Substitutions in a minibinder against a bacterial MerR regulator

The starting design is a 90-residue helical minibinder that lies against its target, a bacterial MerR helix-turn-helix family regulatory protein, using its second, third and fourth helices. All structures and binding changes described here are a computational model's predictions, not laboratory observations.

Target sequence: MTPTLTIQQLAEATDLSRTQIDQWISRGHFKPKNPAESGKARAFTVEDAVVLGTLAELVRIGLTPSVASMHVHSVYAFTDDDALLVVSQGPDKMAGGNGALYYDPANPATHGRIVRARDLAGIATDPKVRSMAVVNLSEVVKRVLKAAGAS

Starting design: MEEALKIIKEMIEILKDYEGKYKSDDDEYGAKQAYKLATFMYNNPDNVEFLIRDAESVYEFVEKISDPRVRRRLQRLAIRLYRELVRLLQ

In silico complex, binder last:
Amino acid sequence: MTPTLTIQQLAEATDLSRTQIDQWISRGHFKPKNPAESGKARAFTVEDAVVLGTLAELVRIGLTPSVASMHVHSVYAFTDDDALLVVSQGPDKMAGGNGALYYDPANPATHGRIVRARDLAGIATDPKVRSMAVVNLSEVVKRVLKAAGAS
Amino acid sequence: MEEALKIIKEMIEILKDYEGKYKSDDDEYGAKQAYKLATFMYNNPDNVEFLIRDAESVYEFVEKISDPRVRRRLQRLAIRLYRELVRLLQ
Repeated sequence: MTPTLTIQQLAEATDLSRTQIDQWISRGHFKPKNPAESGKARAFTVEDAVVLGTLAELVRIGLTPSVASMHVHSVYAFTDDDALLVVSQGPDKMAGGNGALYYDPANPATHGRIVRARDLAGIATDPKVRSMAVVNLSEVVKRVLKAAGAS
Repeated sequence: MEEALKIIKEMIEILKDYEGKYKSDDDEYGAKQAYKLATFMYNNPDNVEFLIRDAESVYEFVEKISDPRVRRRLQRLAIRLYRELVRLLQ
């Protein structure tokens, strides 16, 4: 049985204010799995908290919530490893007729990737990557579990 | 969306059949990460723009696969998936 978090536990786990969390829900940057119910405190899943915590880390290092929210939706699927989320700035990818993806230099975009630490150097030295942000997902998970009382 | 889900399911089946046939740590990592992400995509098909980014990531994971027939087949499926998702976004 996976524990749930209250809004107060969620704020503690992510180092966000309740106001910030409410704003991000209202603006669509964070979409909790459980709906709001009149007269009841909302319960957040561990997945919610890991997604929000990862979003918060990206925003703290300078990404807008709009951009950051595009890259955090799947991070919980990889939390059983020592995984890093890398969000990099570079040209958008396109599908080619030869069975390969290309970058489109006319459409710059951010790219989110789940990687191992040993894969970072290859990304950091790729000429298509202009800059990158890295989130240590295992540390996000540790903070979430501590706040939920399950660690 | 039916076609995109069909492609994802085919990739999942190929990756499951490849289980236990890995030739290296990179092979195993790429195949397992592709399986995790493809499975997530199949169960969370709500946002086409997210799935486009996921398809890019699946392609990058499957590039690590050692068996060239398995790698090429999965790469082609990932490209077909990407194209179908872009079509749906339009």

The binder's Gln33, Lys36, Leu37 and Phe61 gather around the target's Phe78, while its Phe40, Phe50 and Asp54 meet the stretch from target Met70 to Ala77. Binder Tyr29 rests on target Arg116, and binder Ile79 and Tyr82 reach target Met94, Ala100 and Leu101. Salt bridges include those from binder Asp26 to Arg116 and Arg118, from binder Lys36 to Asp80 and Asp81, and from binder Arg53 to Asp92. Each step makes substitutions in the binder and is compared with the working design, the best one so far.

1. If R53I+I79R were made, would you expect a stronger or weaker binder? Neither; predicted binding is comparable to before. In the third helix, position 53 trades its salt bridge with target Asp92 for nonpolar contact with Met70. In the fourth, position 79 moves from target Ala100 to Asn98. Both changes may be harmless, or they may cancel, and neither is kept.

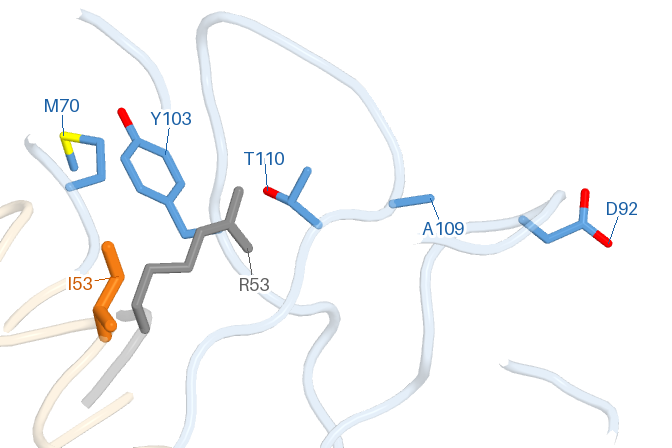
R53I is shown near target Met70, Asp92 and Thr110, with the old side chain gray, the new one orange and target residues blue. The close-ups each come from a single predicted structure, whose polar contacts are dashed; the text counts only contacts that most of the models share.

2. What does I79W do to predicted affinity for the target? It leaves it about unchanged. The binder's isoleucine touches target Ala100, while tryptophan spreads across Gly99, Ala100 and Leu101. There seems to be room for a large ring, but covering more surface brings no clear reward, so Ile79 stays.

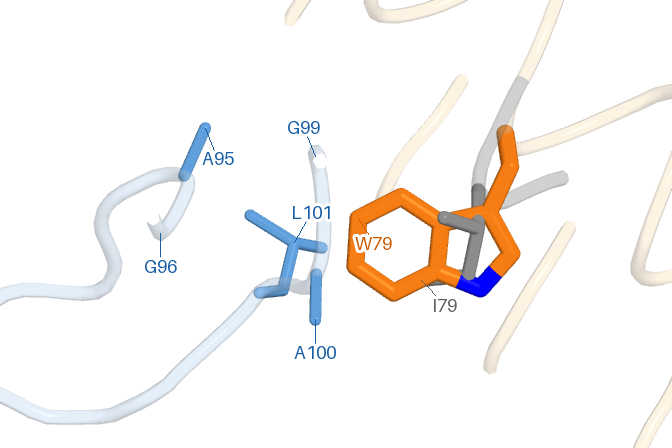
I79W is shown beside target Gly99, Ala100 and Leu101.

3. Is modelled binding impaired by K36P+F50Y? Yes, severely, and both are discarded. In the second helix, Pro36 loses the lysine's salt bridges to target Asp80 and Asp81 and only grazes Phe78. Proline also lacks the backbone NH that a helix needs for hydrogen bonding. In the third helix, Tyr50 keeps the phenylalanine's contacts with target Met70 and His73 and adds a hydrogen bond to Ser69. The proline is the likelier cause, though the pair cannot be separated.

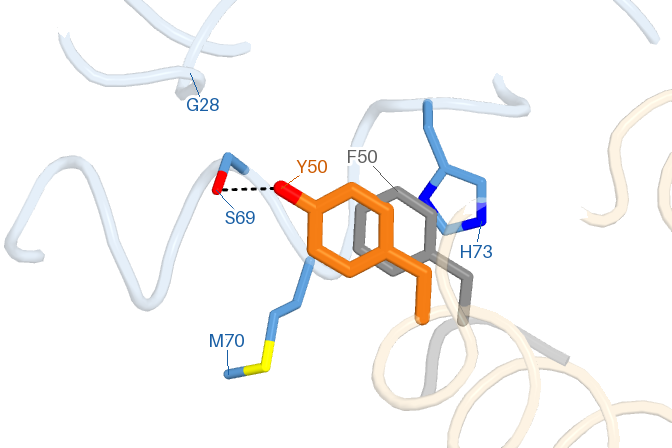
F50Y is shown near target Ser69, Met70 and His73.

4. Up, down or flat: where does predicted binding go after L37N+F61L? Far down, so the pair is dropped. Asn37 still meets target Phe78, but offers a polar amide where leucine offers hydrocarbon. Leu61 loses the phenylalanine's hold on target Phe78 and Ile114. Both changes thin the nonpolar cover around one aromatic ring, which plausibly explains the loss without showing which matters more.

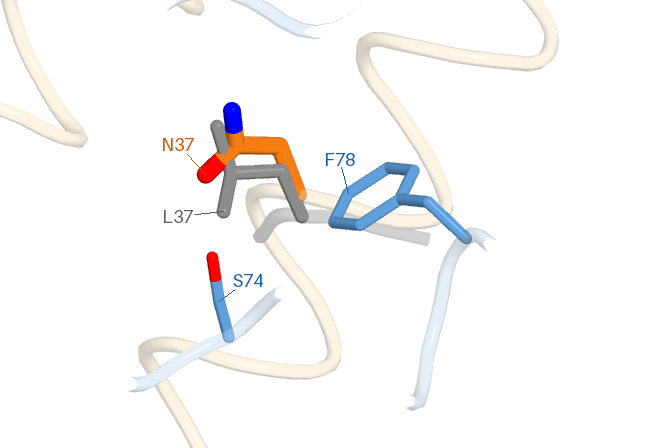
L37N is shown with target Ser74 and Phe78.

5. Can you say whether D25E raises computed binding? It doesn't; binding is flat. Asp25, in the binder's second helix, hardly reaches target Arg116 and Arg118, whereas the longer glutamate forms a salt bridge with Arg118. Binder Asp26 already pairs with that arginine, so another acid may add little. Asp25 remains.

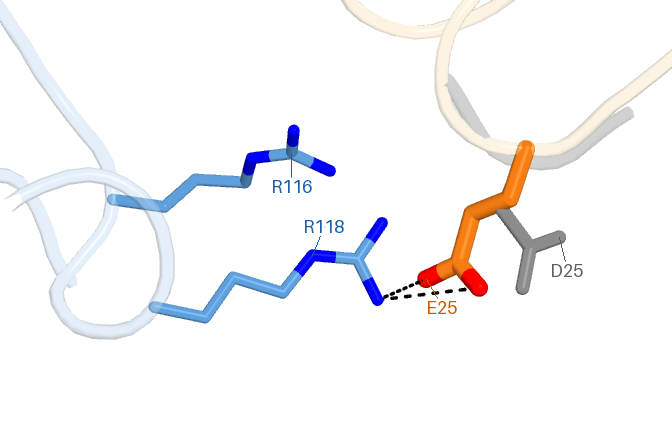
D25E is shown with target Arg116 and Arg118.

6. Would R53W give a stronger or weaker binder in the model? Weaker, and it is set aside. Tryptophan gives up the salt bridge to target Asp92 and lies against Met70, His71, Thr110 and His111, while binder Tyr82 loses contact with target Leu101. The bridge also disappears in step 1 with no net cost, so a poor fit for the bulky ring is the more plausible reading.

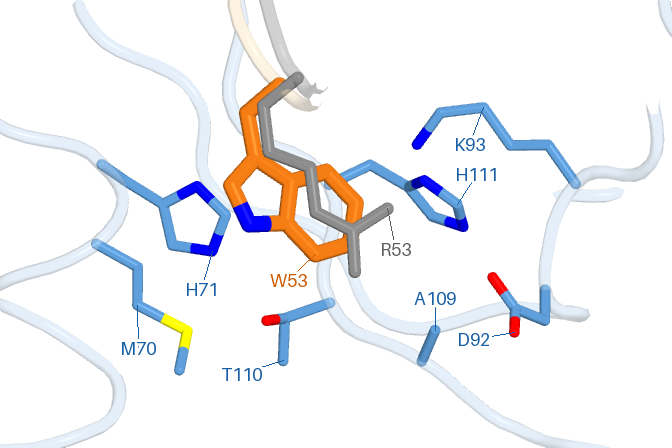
R53W is shown among target Met70, His71, Asp92, Thr110 and His111.

7. What is L37V expected to do to affinity? It lowers it sharply, so Leu37 stays. Valine still touches target Phe78, and binder Phe40 slips off target Ala77, which seems little to account for so large a fall. Valine is shorter and less suited to a helix, so the site may need leucine's reach and shape as well as its nonpolar character.

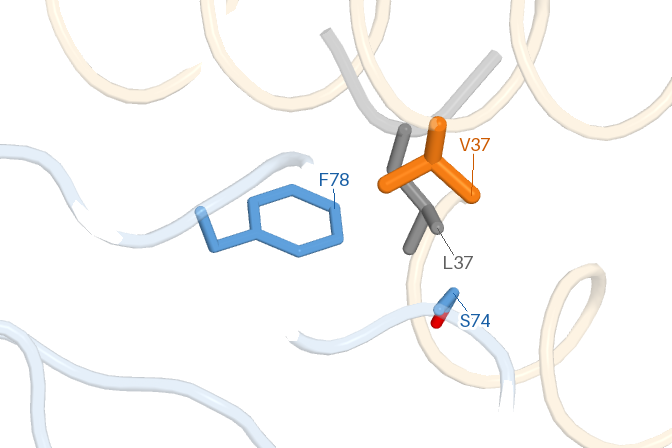
L37V is shown with target Ser74 and Phe78.

8. Does E49Y impair predicted binding? No, it is preserved. Glu49, in the third helix, only brushes target Met70, and tyrosine settles against it, a common pairing of ring and methionine. Binder Tyr82 meanwhile loses target Leu101. With no net gain, the substitution is not adopted.

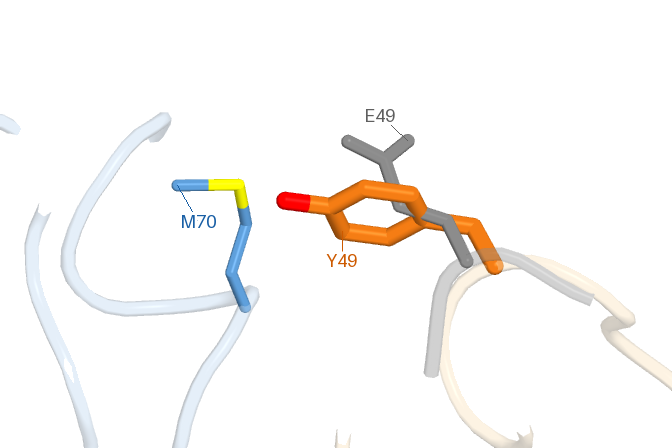
E49Y is shown beside target Met70.

9. After Q33N+R53K, is computed binding up, down or flat? Flat, and the working design stands. The shorter Asn33 keeps the glutamine's contact with target Phe78. Lys53 leaves target Asp92 to lie against His71 and hydrogen-bond to the backbone of Thr110. Elsewhere, binder Tyr29 gains contacts with target Ile114 and Val115, while binder Phe40 and Tyr82 lose Ala77 and Leu101 respectively, so gains and losses may balance.

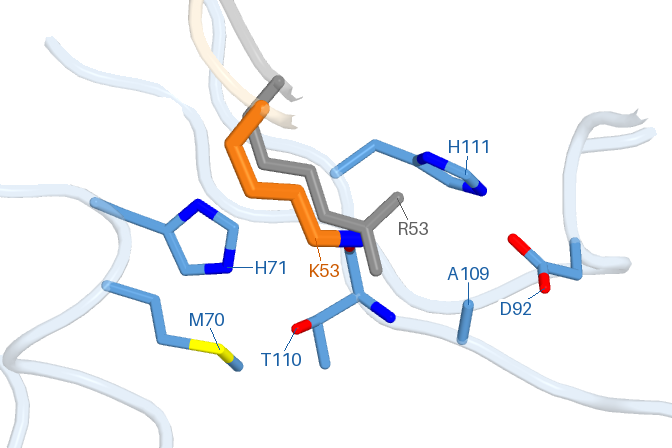
R53K is shown near target His71, Asp92 and Thr110.

10. Does K36E raise predicted binding? It doesn't; it lowers it, and Lys36 is retained. The lysine lies along target Phe78 and pairs with Asp80 and Asp81. Glutamate scarcely touches the ring and brings a negative charge toward those acids. As with the proline in step 3, losing both packing and charge pairing probably hurts.

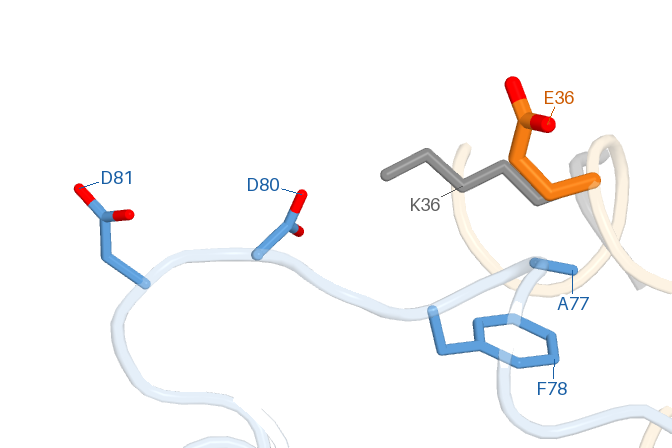
K36E is shown with target Phe78, Asp80 and Asp81.

11. If L37E were made, would the model favor it as a stronger binder or a weaker one? Weaker, so it is dropped. Glutamate remains against target Phe78, and binder Phe40 again loses target Ala77. A carboxylate is probably a poor partner for this nonpolar patch. It costs less than valine, however, which suggests that length or helix preference matters too.

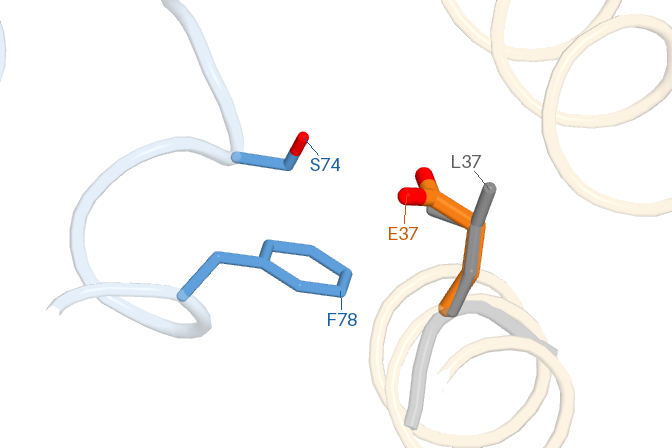
L37E is shown with target Ser74 and Phe78.

12. What does D26Y do to modelled affinity? It lowers it, and Asp26 stays. The aspartate bridges to target Arg116 and Arg118, whereas tyrosine makes only glancing contact with Arg116. Binder Asp25 picks up a bridge to Arg116, but apparently cannot replace an acid placed to meet both arginines.

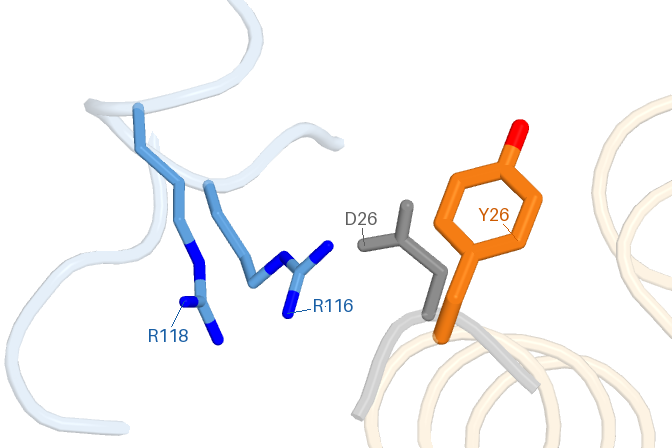
D26Y is shown with target Arg116 and Arg118.

13. Is predicted binding impaired by R53G+D54N? Yes, it is, and neither is carried forward. Gly53 has no side chain to reach target Asp92 and may loosen the third helix. Asn54 loses the aspartate's hydrogen bond and packing with target His73, barely reaching Ser74. Either change could be responsible.

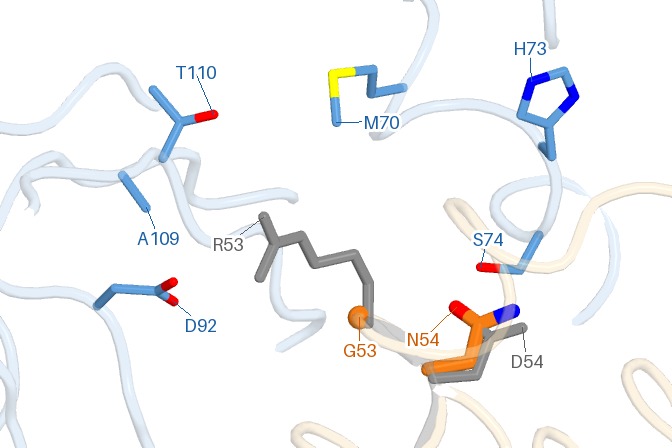
R53G+D54N is shown near target His73, Ser74 and Asp92.

14. Up, down or flat: what is the prediction for binding after Y59V? Flat. Tyr59, in the third helix, has no lasting contact with the target at this stage, and valine gains one with target Leu101. That small nonpolar contact seems to add little, so Tyr59 is kept.

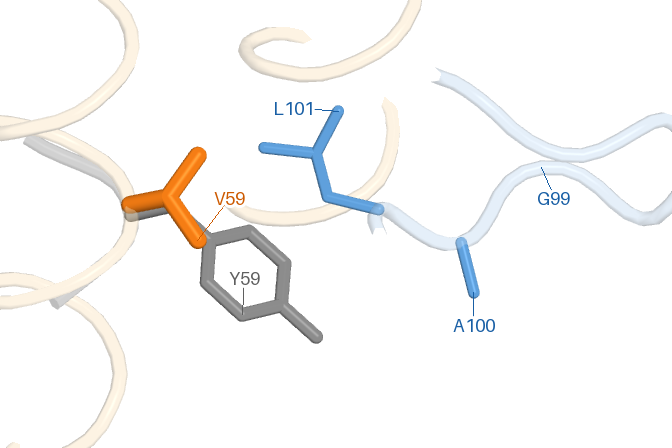
Y59V is shown near target Gly99, Ala100 and Leu101.

15. Can you say whether Y29W raises expected binding? It does, and Trp29 joins the working design. Tyrosine rests on target Arg116 and hydrogen-bonds to its backbone. Tryptophan gives up that bond but lies along Ile114, Val115 and Arg116. The broader ring probably gains more by covering this partly nonpolar strand than it loses with the bond.

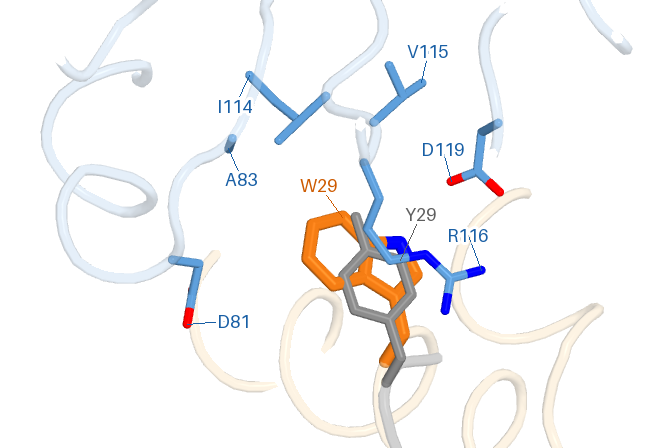
Y29W is shown against target Ile114, Val115 and Arg116.

16. Would you call the result of R53K+S57Q a stronger or weaker binder? Stronger, by prediction, and both enter the working design. Lys53 exchanges the bridge to target Asp92 for packing on Met70 and His71 and a hydrogen bond to the Thr110 backbone. Ser57 barely meets target Gly112, but the longer Gln57 lies against Arg113 and hydrogen-bonds to the Ile114 backbone. Binder Glu56 also gains a hydrogen bond to target His111, and binder Glu60 a salt bridge to Arg113. The third helix appears to engage this strand more fully, though neither substitution is tested alone.

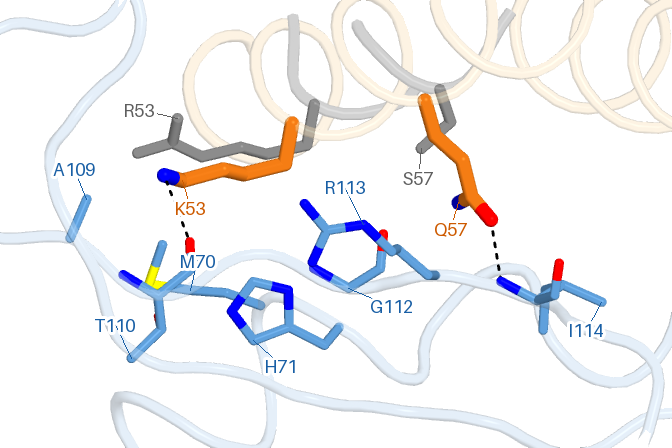
R53K+S57Q is shown with target Met70, His71, Thr110, Arg113 and Ile114.

17. What does R83A do to predicted affinity? It leaves it much as it is. Arg83, in the fourth helix, hydrogen-bonds to the backbone of target Gly96, and alanine makes no lasting contact. The bond seems to contribute little, but removing it gains nothing, so Arg83 stays.

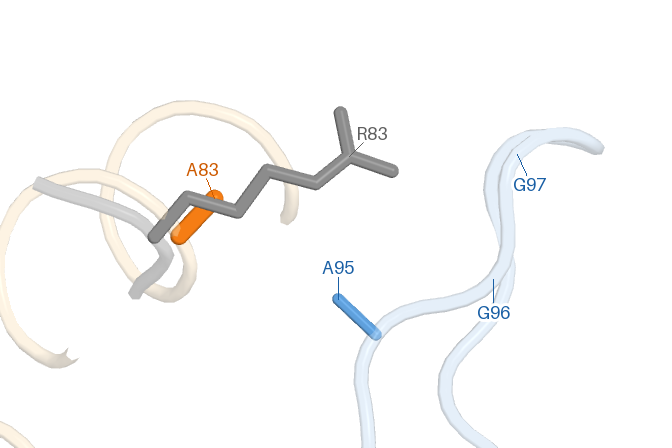
R83A is shown near target Ala95, Gly96 and Gly97.

18. Is computed binding impaired by I79V? Not at all; it is enhanced, and Val79 is adopted. In the working design, Ile79 now touches target Gly99, Ala100 and Leu101, and valine touches the same residues, while binder Arg83 gains contact with target Ala95. The smaller side chain may let the helix settle closer, but the contacts do not fully explain the gain.

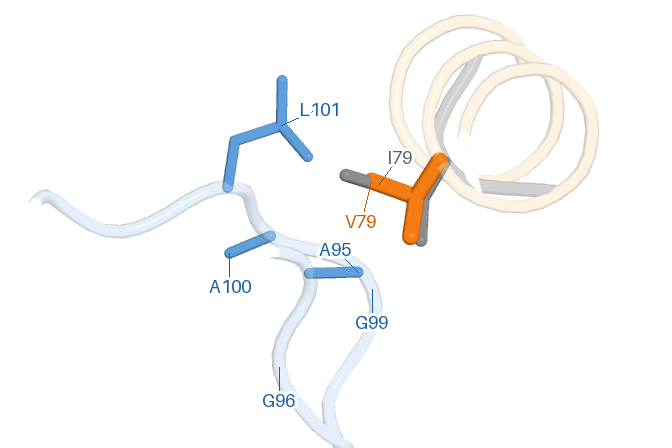
I79V is shown with target Ala95, Gly99, Ala100 and Leu101.

The best design overall carries Y29W+R53K+S57Q+I79V. It is predicted to bind far better than the starting design, and the model is confident of its interface.

Final design: MEEALKIIKEMIEILKDYEGKYKSDDDEWGAKQAYKLATFMYNNPDNVEFLIKDAEQVYEFVEKISDPRVRRRLQRLAVRLYRELVRLLQ

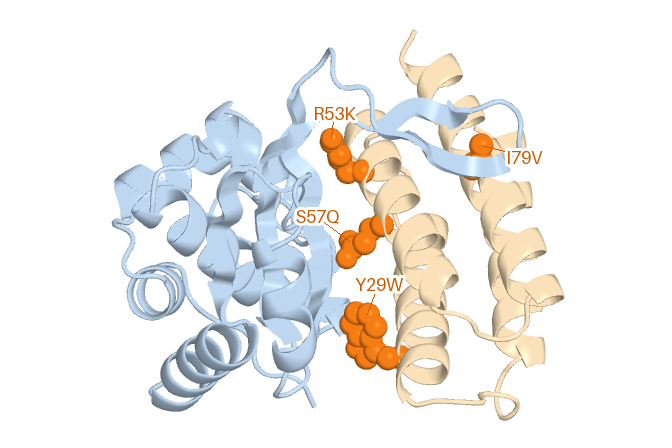
The whole final complex is shown with the target pale blue, the binder pale orange and the side chains that differ from the start as orange spheres.

What, then, does this target want from a binder? The predictions favor nonpolar cover around target Phe78, with leucine at binder position 37 and, on less direct evidence, phenylalanine at 61. Lysine suits position 36, where it keeps its contact with Phe78 in the final design, although its salt bridges are no longer evident. Position 26 calls for an acid facing target Arg116 and Arg118, and position 29 for tryptophan along Ile114 to Arg116. Lys53 and Gln57 are favored as a pair, with long polar side chains that reach the target's backbone at Thr110 and Ile114. Binder Asp54 holds target His73 in the final design, and valine is preferred at 79, against target Gly99 to Leu101.

The predictions argue against valine or glutamate at 37, an acid at 36, tyrosine at 26 and tryptophan at 53. The combinations K36P+F50Y, L37N+F61L and R53G+D54N are also best avoided. Extra contacts from binder positions 25, 49 and 59 bring no predicted gain in the forms tried, so a new contact alone is a poor guide to a better design.